The binder covers a patch of phosphohistidine phosphatase from Pseudomonadota where the target's N-terminal tail runs into a β-strand. A phenylalanine there offers a hydrophobic foothold, with charged side chains on the strands and loops around it. Nothing here has been assayed: all structures and effects on binding are a model's predictions.

Target sequence: MPVSFRRLFLLRHAEAGRPPGTGDHERPLSEQGRDDAASMGVYMAQAGLLPQMALVSTATRTRSTWELVQKALPQLVPALFEGRIYESTPEAILAAIRTTAAEHESLIVVGHNPGMHRLALHLIGRADRNAFARLHSDYPPGSLAVIDFEVDAWTGITEHGGTLERFATPASQSD

Starting binder, an 80-residue minibinder: SLMKELKSLASILKKKPEEEALKILEEIGEKLKEIDFDPRMERYVERILKIIKKAEPERRERGAEFLLRQVENYLMAQQQ

Computed backbone of the complex, before any changes:
Amino acid sequence: MPVSFRRLFLLRHAEAGRPPGTGDHERPLSEQGRDDAASMGVYMAQAGLLPQMALVSTATRTRSTWELVQKALPQLVPALFEGRIYESTPEAILAAIRTTAAEHESLIVVGHNPGMHRLALHLIGRADRNAFARLHSDYPPGSLAVIDFEVDAWTGITEHGGTLERFATPASQSD
Amino acid sequence: SLMKELKSLASILKKKPEEEALKILEEIGEKLKEIDFDPRMERYVERILKIIKKAEPERRERGAEFLLRQVENYLMAQQQ
Repeated sequence: MPVSFRRLFLLRHAEAGRPPGTGDHERPLSEQGRDDAASMGVYMAQAGLLPQMALVSTATRTRSTWELVQKALPQLVPALFEGRIYESTPEAILAAIRTTAAEHESLIVVGHNPGMHRLALHLIGRADRNAFARLHSDYPPGSLAVIDFEVDAWTGITEHGGTLERFATPASQSD
Repeated sequence: SLMKELKSLASILKKKPEEEALKILEEIGEKLKEIDFDPRMERYVERILKIIKKAEPERRERGAEFLLRQVENYLMAQQQ
């Protein structure tokens, strides 16, 4: 069986507000959320965490999070905006991941909890003890999990098949 | 130039018999130690190399190319 590598970035949208009269799908980022998203983009660029493709929920808060992250990255990252990721189950998010073409070695998903948190827990089979404990206990807005797989294609990712490379939150991204 | 040397070594992995391929992977590992990685990246490089060495011979080149791409991303970030 061939062995290749895939890197999955699971990014929960940054903190969102709820201005009066705003439906859930159109909730904007808060001021703190915008700062956190921009800071996460800088962190990713400085750490060399560079996705080749993005799958972004259609919600305003996920699109805005991605926009701010993308601004800090050294190269344009193609993105697909996916309604099926909006407030979806881990299964739906995983199905969307599995449609990604094999030539993309790395993929960022920008989505929502609890789906993102549950998906991360489902996919991680190996991790640094402290990083996993932090992820297990909380997945705050604007947090990033980096999960590596030894698979030839995104269709091959499986339950507990991934290694958690890092878990960065707005509070701890400078570790 | 270190990256050029590493990429050259990786590019010939699939053309070599097992014993020679493993020696090339060891050489890649030794040359990567010349880079002052932070501890997280150092552990990552060690882990990925170990996986590549255990992989089927015909897959080692792709694995090495992936690893070197991650190292290149890291080095590019350090220059900022």

The binder meets the target with its third and fourth helices. Its Ile48, Ile51, Ile52 and Phe66 gather around target Phe5, and its Arg69 forms a salt bridge with target Glu105. Each candidate is made from, and compared with, the best design so far, called the parent.

## Candidate 1: positions 40 and 59

The binder takes histidine in place of Arg40 and lysine in place of Arg59. Arg40, on helix 3, lies against the similarly charged target Arg166, while Arg59, on helix 4, touches target Pro2. The candidate scores about level with the parent and is not kept.

His40 still touches target Arg166 and adds a hydrogen bond to the backbone of target Glu165, while Lys59 meets target Val3. Binder Tyr44, however, loses its hydrogen bond to target Arg7, so gains and losses may cancel.

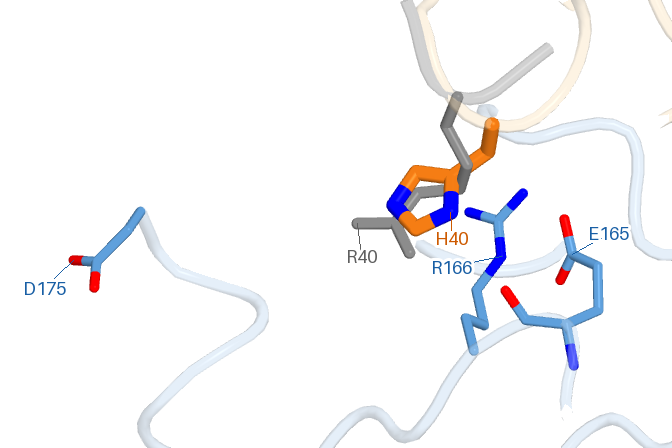
Histidine in place of Arg40 near target Glu165 and Arg166, with the old side chain gray, the new one orange and target residues blue. Only one of the repeated predictions is pictured each time, with dashes for its possible hydrogen bonds; the description keeps to bonds found in a majority of the models.

## Candidate 2: positions 34 and 40

Lysine in place of Glu34, a helix 2 residue with no lasting target contact, accompanies histidine in place of Arg40, beside target Arg166. Predicted binding is essentially unchanged, and the parent stays.

Lys34 remains off the interface, and His40 repeats its backbone hydrogen bond. Binder Arg47 gains a salt bridge with target Glu150, but binder Tyr44 again loses its hydrogen bond, which suggests another even trade.

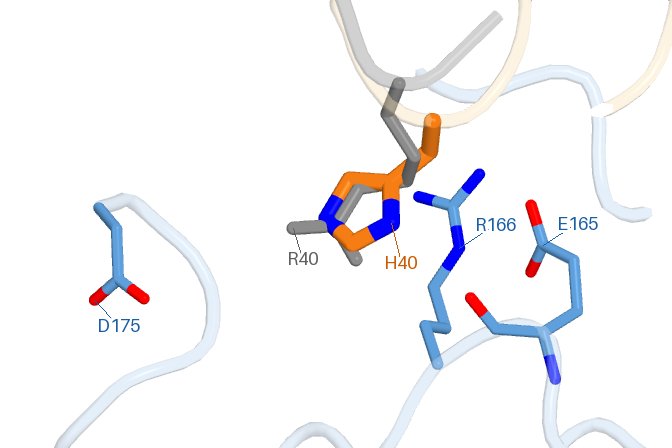
Histidine in place of Arg40, with target Glu165, Arg166 and Asp175.

## Candidate 3: positions 40 and 63

This candidate has glutamate in place of Arg40, next to target Arg166, and leucine in place of Gly63, a helix 4 residue that grazes target Phe5. The pair is expected to hurt and is dropped.

The model finds no reliable placement for the binder, so there are no contacts to read. Glutamate would seem to suit a neighboring arginine, whereas leucine may crowd the space beside target Phe5, but their effects cannot be separated.

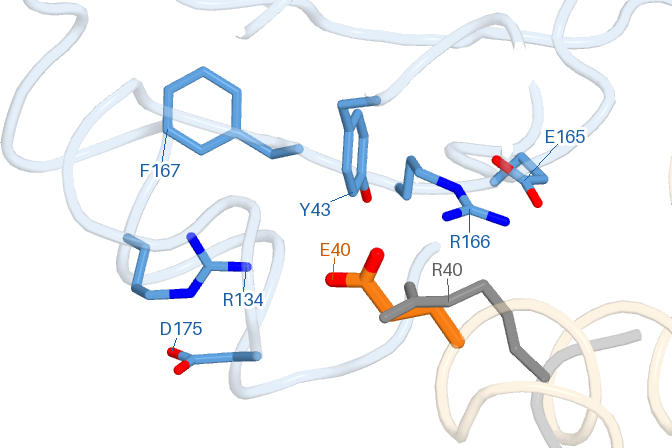
Glutamate in place of Arg40, with target residues including Arg134, Glu165 and Arg166.

## Candidate 4: positions 40 and 66

Histidine in place of Arg40, by target Arg166, now comes with glutamine in place of Phe66, which reaches from helix 4 to target Phe5 and Glu105. The candidate is predicted to bind far better and becomes the parent.

Gln66 keeps both neighbors, adds target Ser4, and hydrogen-bonds to target Glu105 and the backbone of target Phe5. An amide can satisfy polar groups that a phenyl ring only covers. His40 makes its usual bond and binder Arg47 pairs with target Glu150, while binder Tyr44 draws back. Histidine has appeared twice without a gain, which points toward the glutamine, although it is not tested alone.

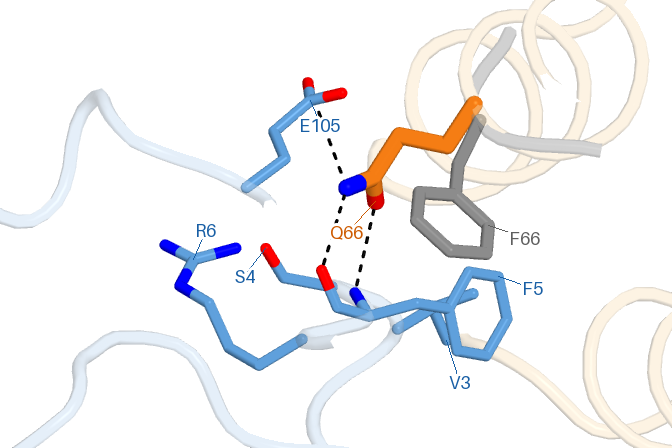
Glutamine in place of Phe66, with target Ser4, Phe5 and Glu105.

## Candidate 5: positions 48 and 66

Alanine goes in place of Ile48, a helix 3 contact of target Phe5, and tryptophan in place of Gln66, which bonds to target Phe5 and Glu105. The result scores below the parent and is set aside.

Both new residues touch target Phe5, and Trp66 also reaches target Arg7 and Glu105, but the glutamine's hydrogen bonds are gone. That loss, the smaller hydrophobic surface of alanine, or both could be responsible.

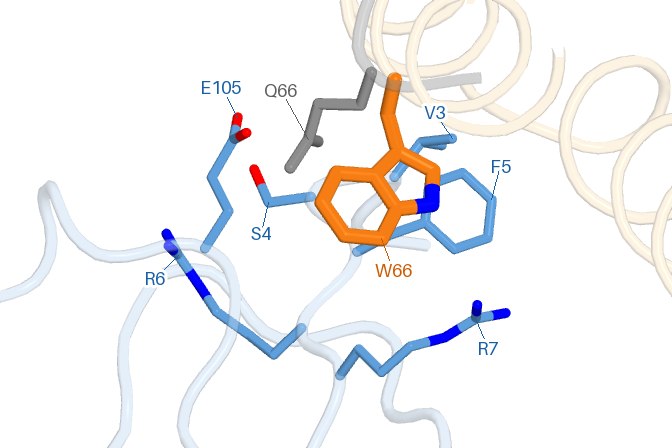
Tryptophan in place of Gln66, with target Phe5, Arg7 and Glu105.

## Candidate 6: positions 44 and 73

The substitutions are histidine in place of Tyr44, which brushes target Arg7 and Asp148 from helix 3, and tryptophan in place of Asn73, which rests on target Gly48 and Leu50 from helix 4. They are computed to be strongly unfavorable, and neither is kept.

His44 hydrogen-bonds to target Arg7, and Trp73 lies against target Leu50 and Gln52. Yet binder Ile51 leaves target Phe5, and binder Gln66 loses its bond to target Glu105. The new peripheral contacts seem to come at the expense of central ones.

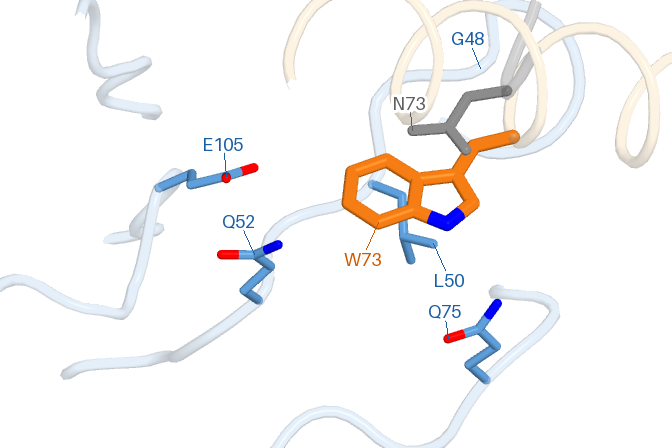
Tryptophan in place of Asn73, with target Gly48, Leu50 and Gln52.

## Candidate 7: positions 47 and 51

Helix 3 receives tyrosine in place of both Arg47 and Ile51. Arg47 forms salt bridges with target Asp148 and Glu150 and touches target Thr163; Ile51 sits against target Phe5 and Glu150. The model predicts far worse binding, so the parent stands.

No dependable arrangement of the complex emerges. Removing a positive charge beside acidic residues is one plausible cost, and fitting a large ring beside target Phe5 is another.

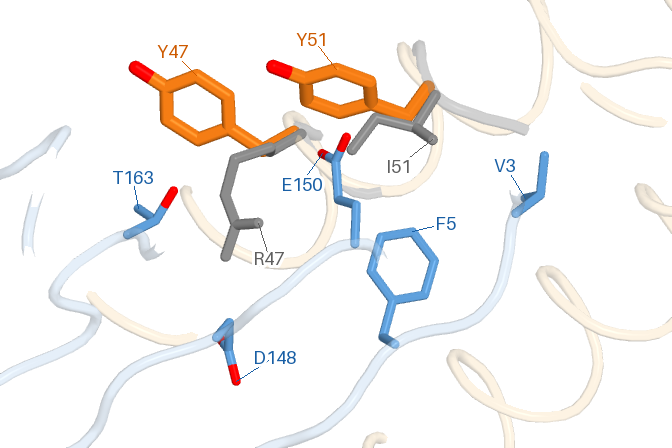
Tyrosines in place of Arg47 and Ile51, with target Phe5, Asp148, Glu150 and Thr163.

## Candidate 8: positions 63 and 73

Isoleucine stands in place of Gly63, which lightly touches target Val3 and Phe5, and in place of Asn73, the neighbor of target Gly48 and Leu50. This combination is expected to hurt and is discarded.

Ile63 presses against target Ser4 and Phe5, and Ile73 keeps the asparagine's neighbors. Meanwhile, binder Arg47 loses its salt bridge to target Glu150, and binder Gln66 its bond to target Glu105. Added bulk may nudge these polar partners out of alignment.

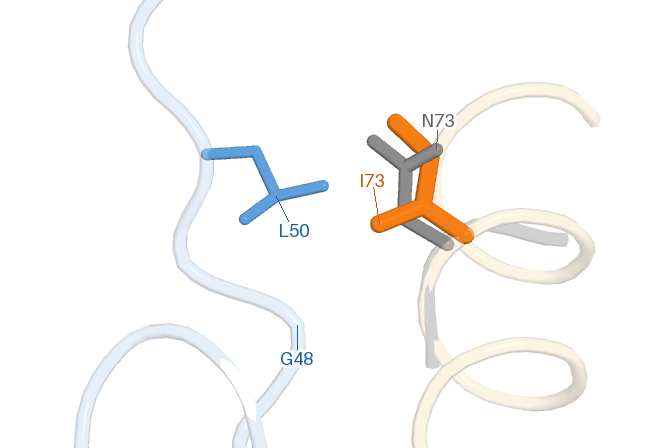
Isoleucine in place of Asn73, with target Gly48 and Leu50.

## Candidate 9: positions 51 and 66

Leucine in place of Ile51, beside target Phe5 and Glu150, is paired with tryptophan in place of Gln66, the hydrogen-bonding partner of target Phe5 and Glu105. The candidate scores far below the parent and goes no further.

Leu51 keeps the same neighbors, and Trp66 again makes contact without hydrogen bonds. The drop is steeper than in candidate 5, hinting that side-chain shape matters at position 51, though the contacts do not explain the difference.

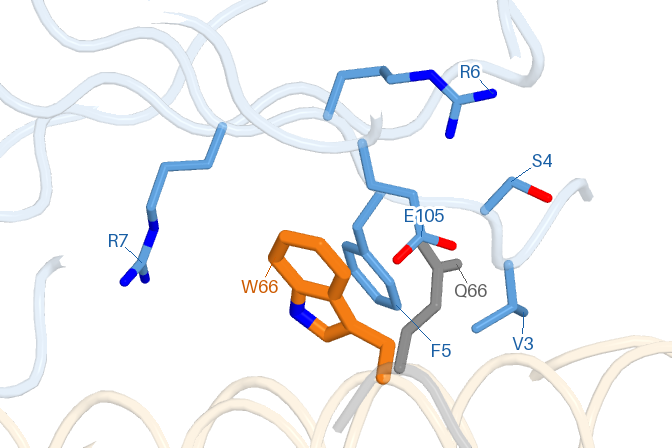
Tryptophan in place of Gln66, beside target Phe5, Arg7 and Glu105.

## Candidate 10: positions 47 and 66

Here the binder has histidine in place of Arg47, which pairs with target Asp148 and Glu150, and the original phenylalanine in place of Gln66, which bonds to target Phe5 and Glu105. It is predicted to bind far worse and is not kept.

Its position on the target is too uncertain to interpret. Histidine is shorter than arginine and mostly neutral, and phenylalanine lacks the amide, so two polar anchors may be lost together.

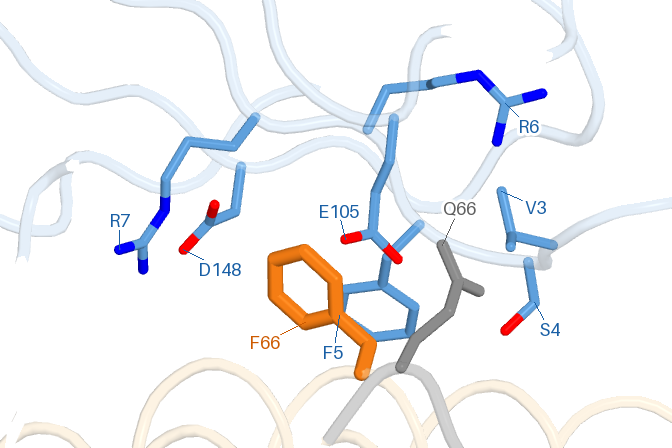
Phenylalanine in place of Gln66, with target residues including Phe5 and Glu105.

## Candidate 11: positions 17 and 76

Glycine goes in place of Pro17, in a loop, and phenylalanine in place of Met76, on helix 4. Neither old residue contacts the target consistently. The pair is expected to help, and this candidate becomes the parent.

Phe76 just reaches target Pro74, while Gly17 stays off the interface. So faint a contact explains little, and an effect within the binder's own fold is also possible.

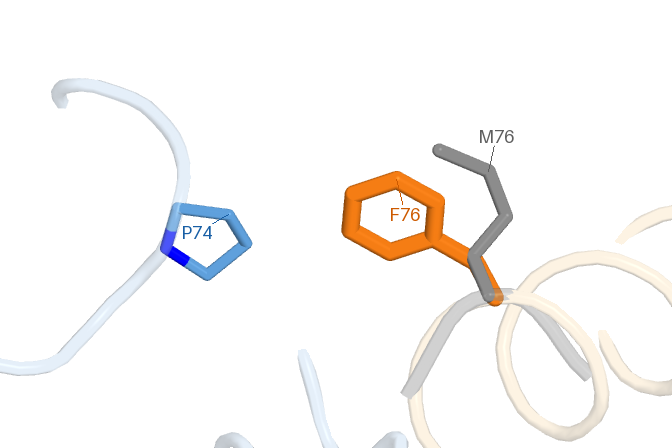
Phenylalanine in place of Met76, with target Pro74.

## Candidate 12: positions 58 and 64

Helix 4 takes serine in place of Glu58 and leucine in place of Ala64, both at positions without a regular target partner. The change is computed to be favorable, and both substitutions pass into the new parent.

Neither new residue engages the target, but nearby binder Arg59 and Gly63 now form backbone-to-backbone hydrogen bonds with target Val3. The substitutions may reseat the helix against the target's tail. This apparently outweighs the loss of salt bridges to target Glu150 and Asp152, and of binder Ile52's contact with target Phe5.

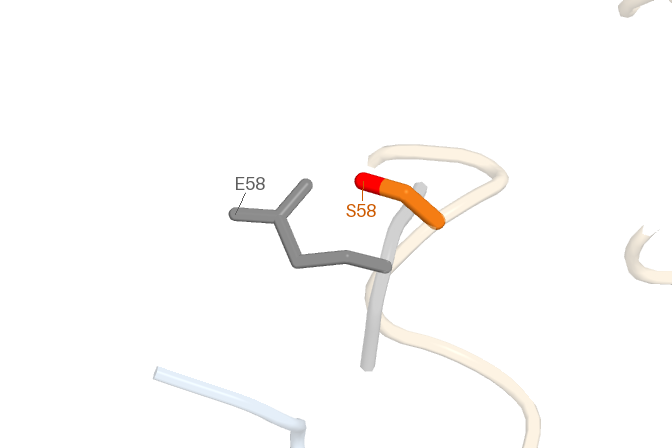
Serine in place of Glu58, with no target residue near enough to draw.

## Candidate 13: positions 59 and 77

Threonine in place of Arg59 comes with leucine in place of Ala77. Arg59 lies along target Met1, Pro2 and Val3, and Ala77, at the far end of helix 4, touches target Gln46. The candidate scores below the parent, which is retained.

Thr59 preserves the tail contacts, including the backbone bond, while Leu77 shifts to target Leu50. Binder Asn73 loses that neighbor, and hydrogen bonds from binder Gln66 to target Glu105 and from binder Gln78 to target Gln46 disappear. Leucine may displace the helix, although threonine could share the blame.

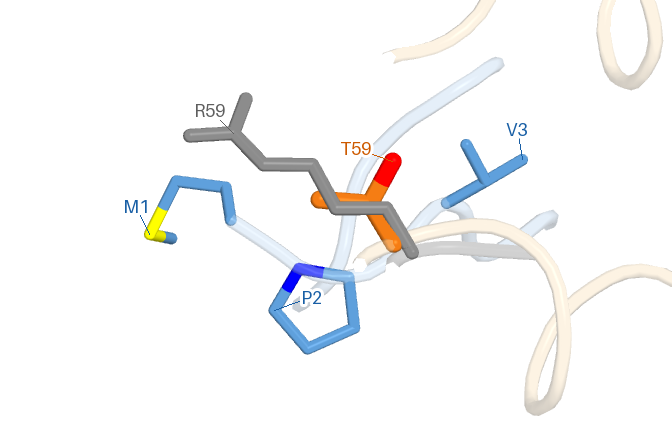
Threonine in place of Arg59, with target Met1, Pro2 and Val3.

## Candidate 14: positions 11 and 13

Helix 1 gets glutamate in place of Ser11 and valine in place of Leu13, both away from the interface. Predicted binding hardly moves, and the parent stays.

The new residues also find no target partner, which probably accounts for the neutral result.

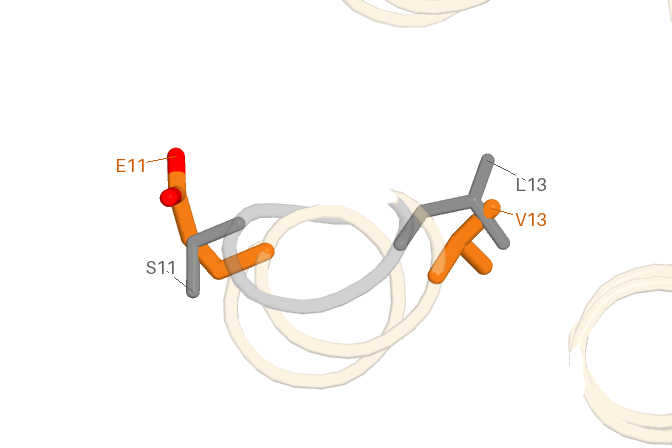
Glutamate in place of Ser11 and valine in place of Leu13, with no target residue in range.

## Candidate 15: positions 2 and 35

Glutamate in place of Leu2, on helix 1, joins valine in place of Ile35, in a loop. Neither old residue has a stable target contact. The candidate scores on a par with the parent and is not adopted.

Both positions remain outside the interface, and the modelled fold seems to tolerate the changes.

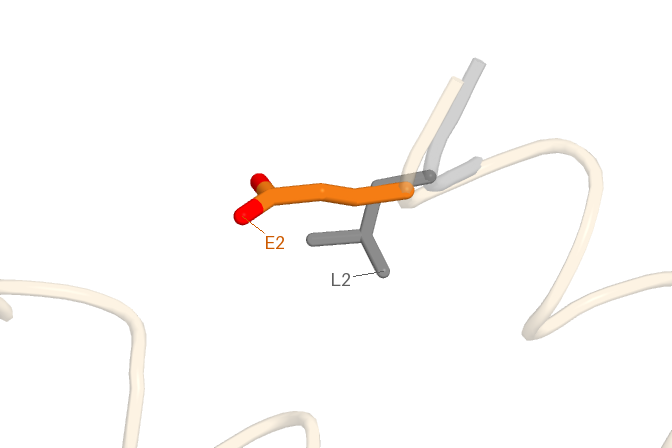
Glutamate in place of Leu2, with no target residue close enough to show.

## Candidate 16: positions 14 and 42

The binder takes arginine in place of Lys14, on helix 1, and alanine in place of Glu42, on helix 3. Neither old residue holds on to the target. The pair is computed to be unfavorable and is dropped.

The new side chains also stay clear of the target. Elsewhere, binder Asp38 gains a salt bridge with target Arg166, binder Ile52 returns to target Phe5, and binder Arg59 trades target Pro2 for Val3. These contacts do not explain the decline.

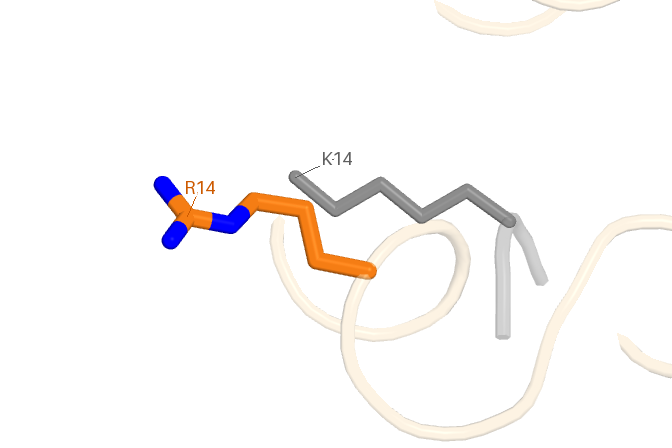
Arginine in place of Lys14, with the old binder laid onto the new pose and no target residue near enough to draw.

## What this target wants from a binder

The best design is candidate 12, predicted to bind far better than the start, with a confidently modelled interface. It carries Gly17, His40, Ser58, Leu64, Gln66 and Phe76.

Final sequence: SLMKELKSLASILKKKGEEEALKILEEIGEKLKEIDFDPHMERYVERILKIIKKAEPSRRERGLEQLLRQVENYLFAQQQ

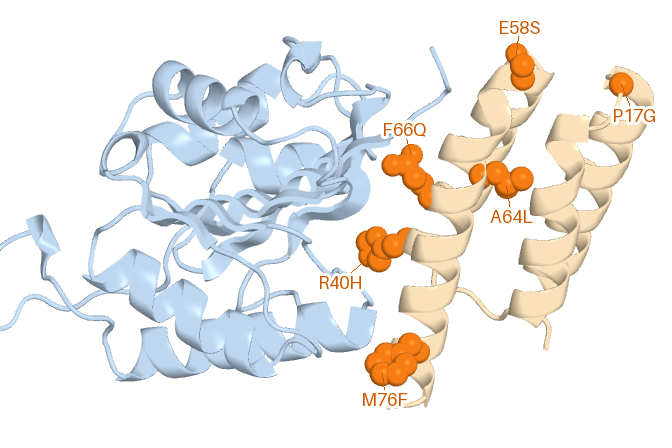
The whole final complex, with the target pale blue, the binder pale orange and side chains that differ from the start as orange spheres.

The predictions favor aliphatic side chains against target Phe5, supplied by binder Ile48 and Ile51, with well-matched polar groups around them. At binder position 66 they favor glutamine, whose amide bonds to both target Glu105 and the backbone of target Phe5. Long, positive side chains at binder positions 47 and 69 complement target Asp148 and Glu105, respectively, though position 69 is never varied.

The favored design also makes use of the target's backbone. The main chain of binder Arg59 and Gly63 bonds to target Val3, binder His40 to target Glu165, and binder Gln78 to target Gln46. Substitutions off the interface deserve attention too, since they can alter how these contacts form.

The predictions argue against aromatic residues at binder position 66, replacing Arg47, Ile48 or Ile51, and larger hydrophobic side chains at positions 63, 73 and 77. Each warning rests on paired substitutions, so blame for any one is uncertain. Across these candidates, extra packing is not expected to help when it costs the hydrogen bond between binder Gln66 and target Glu105.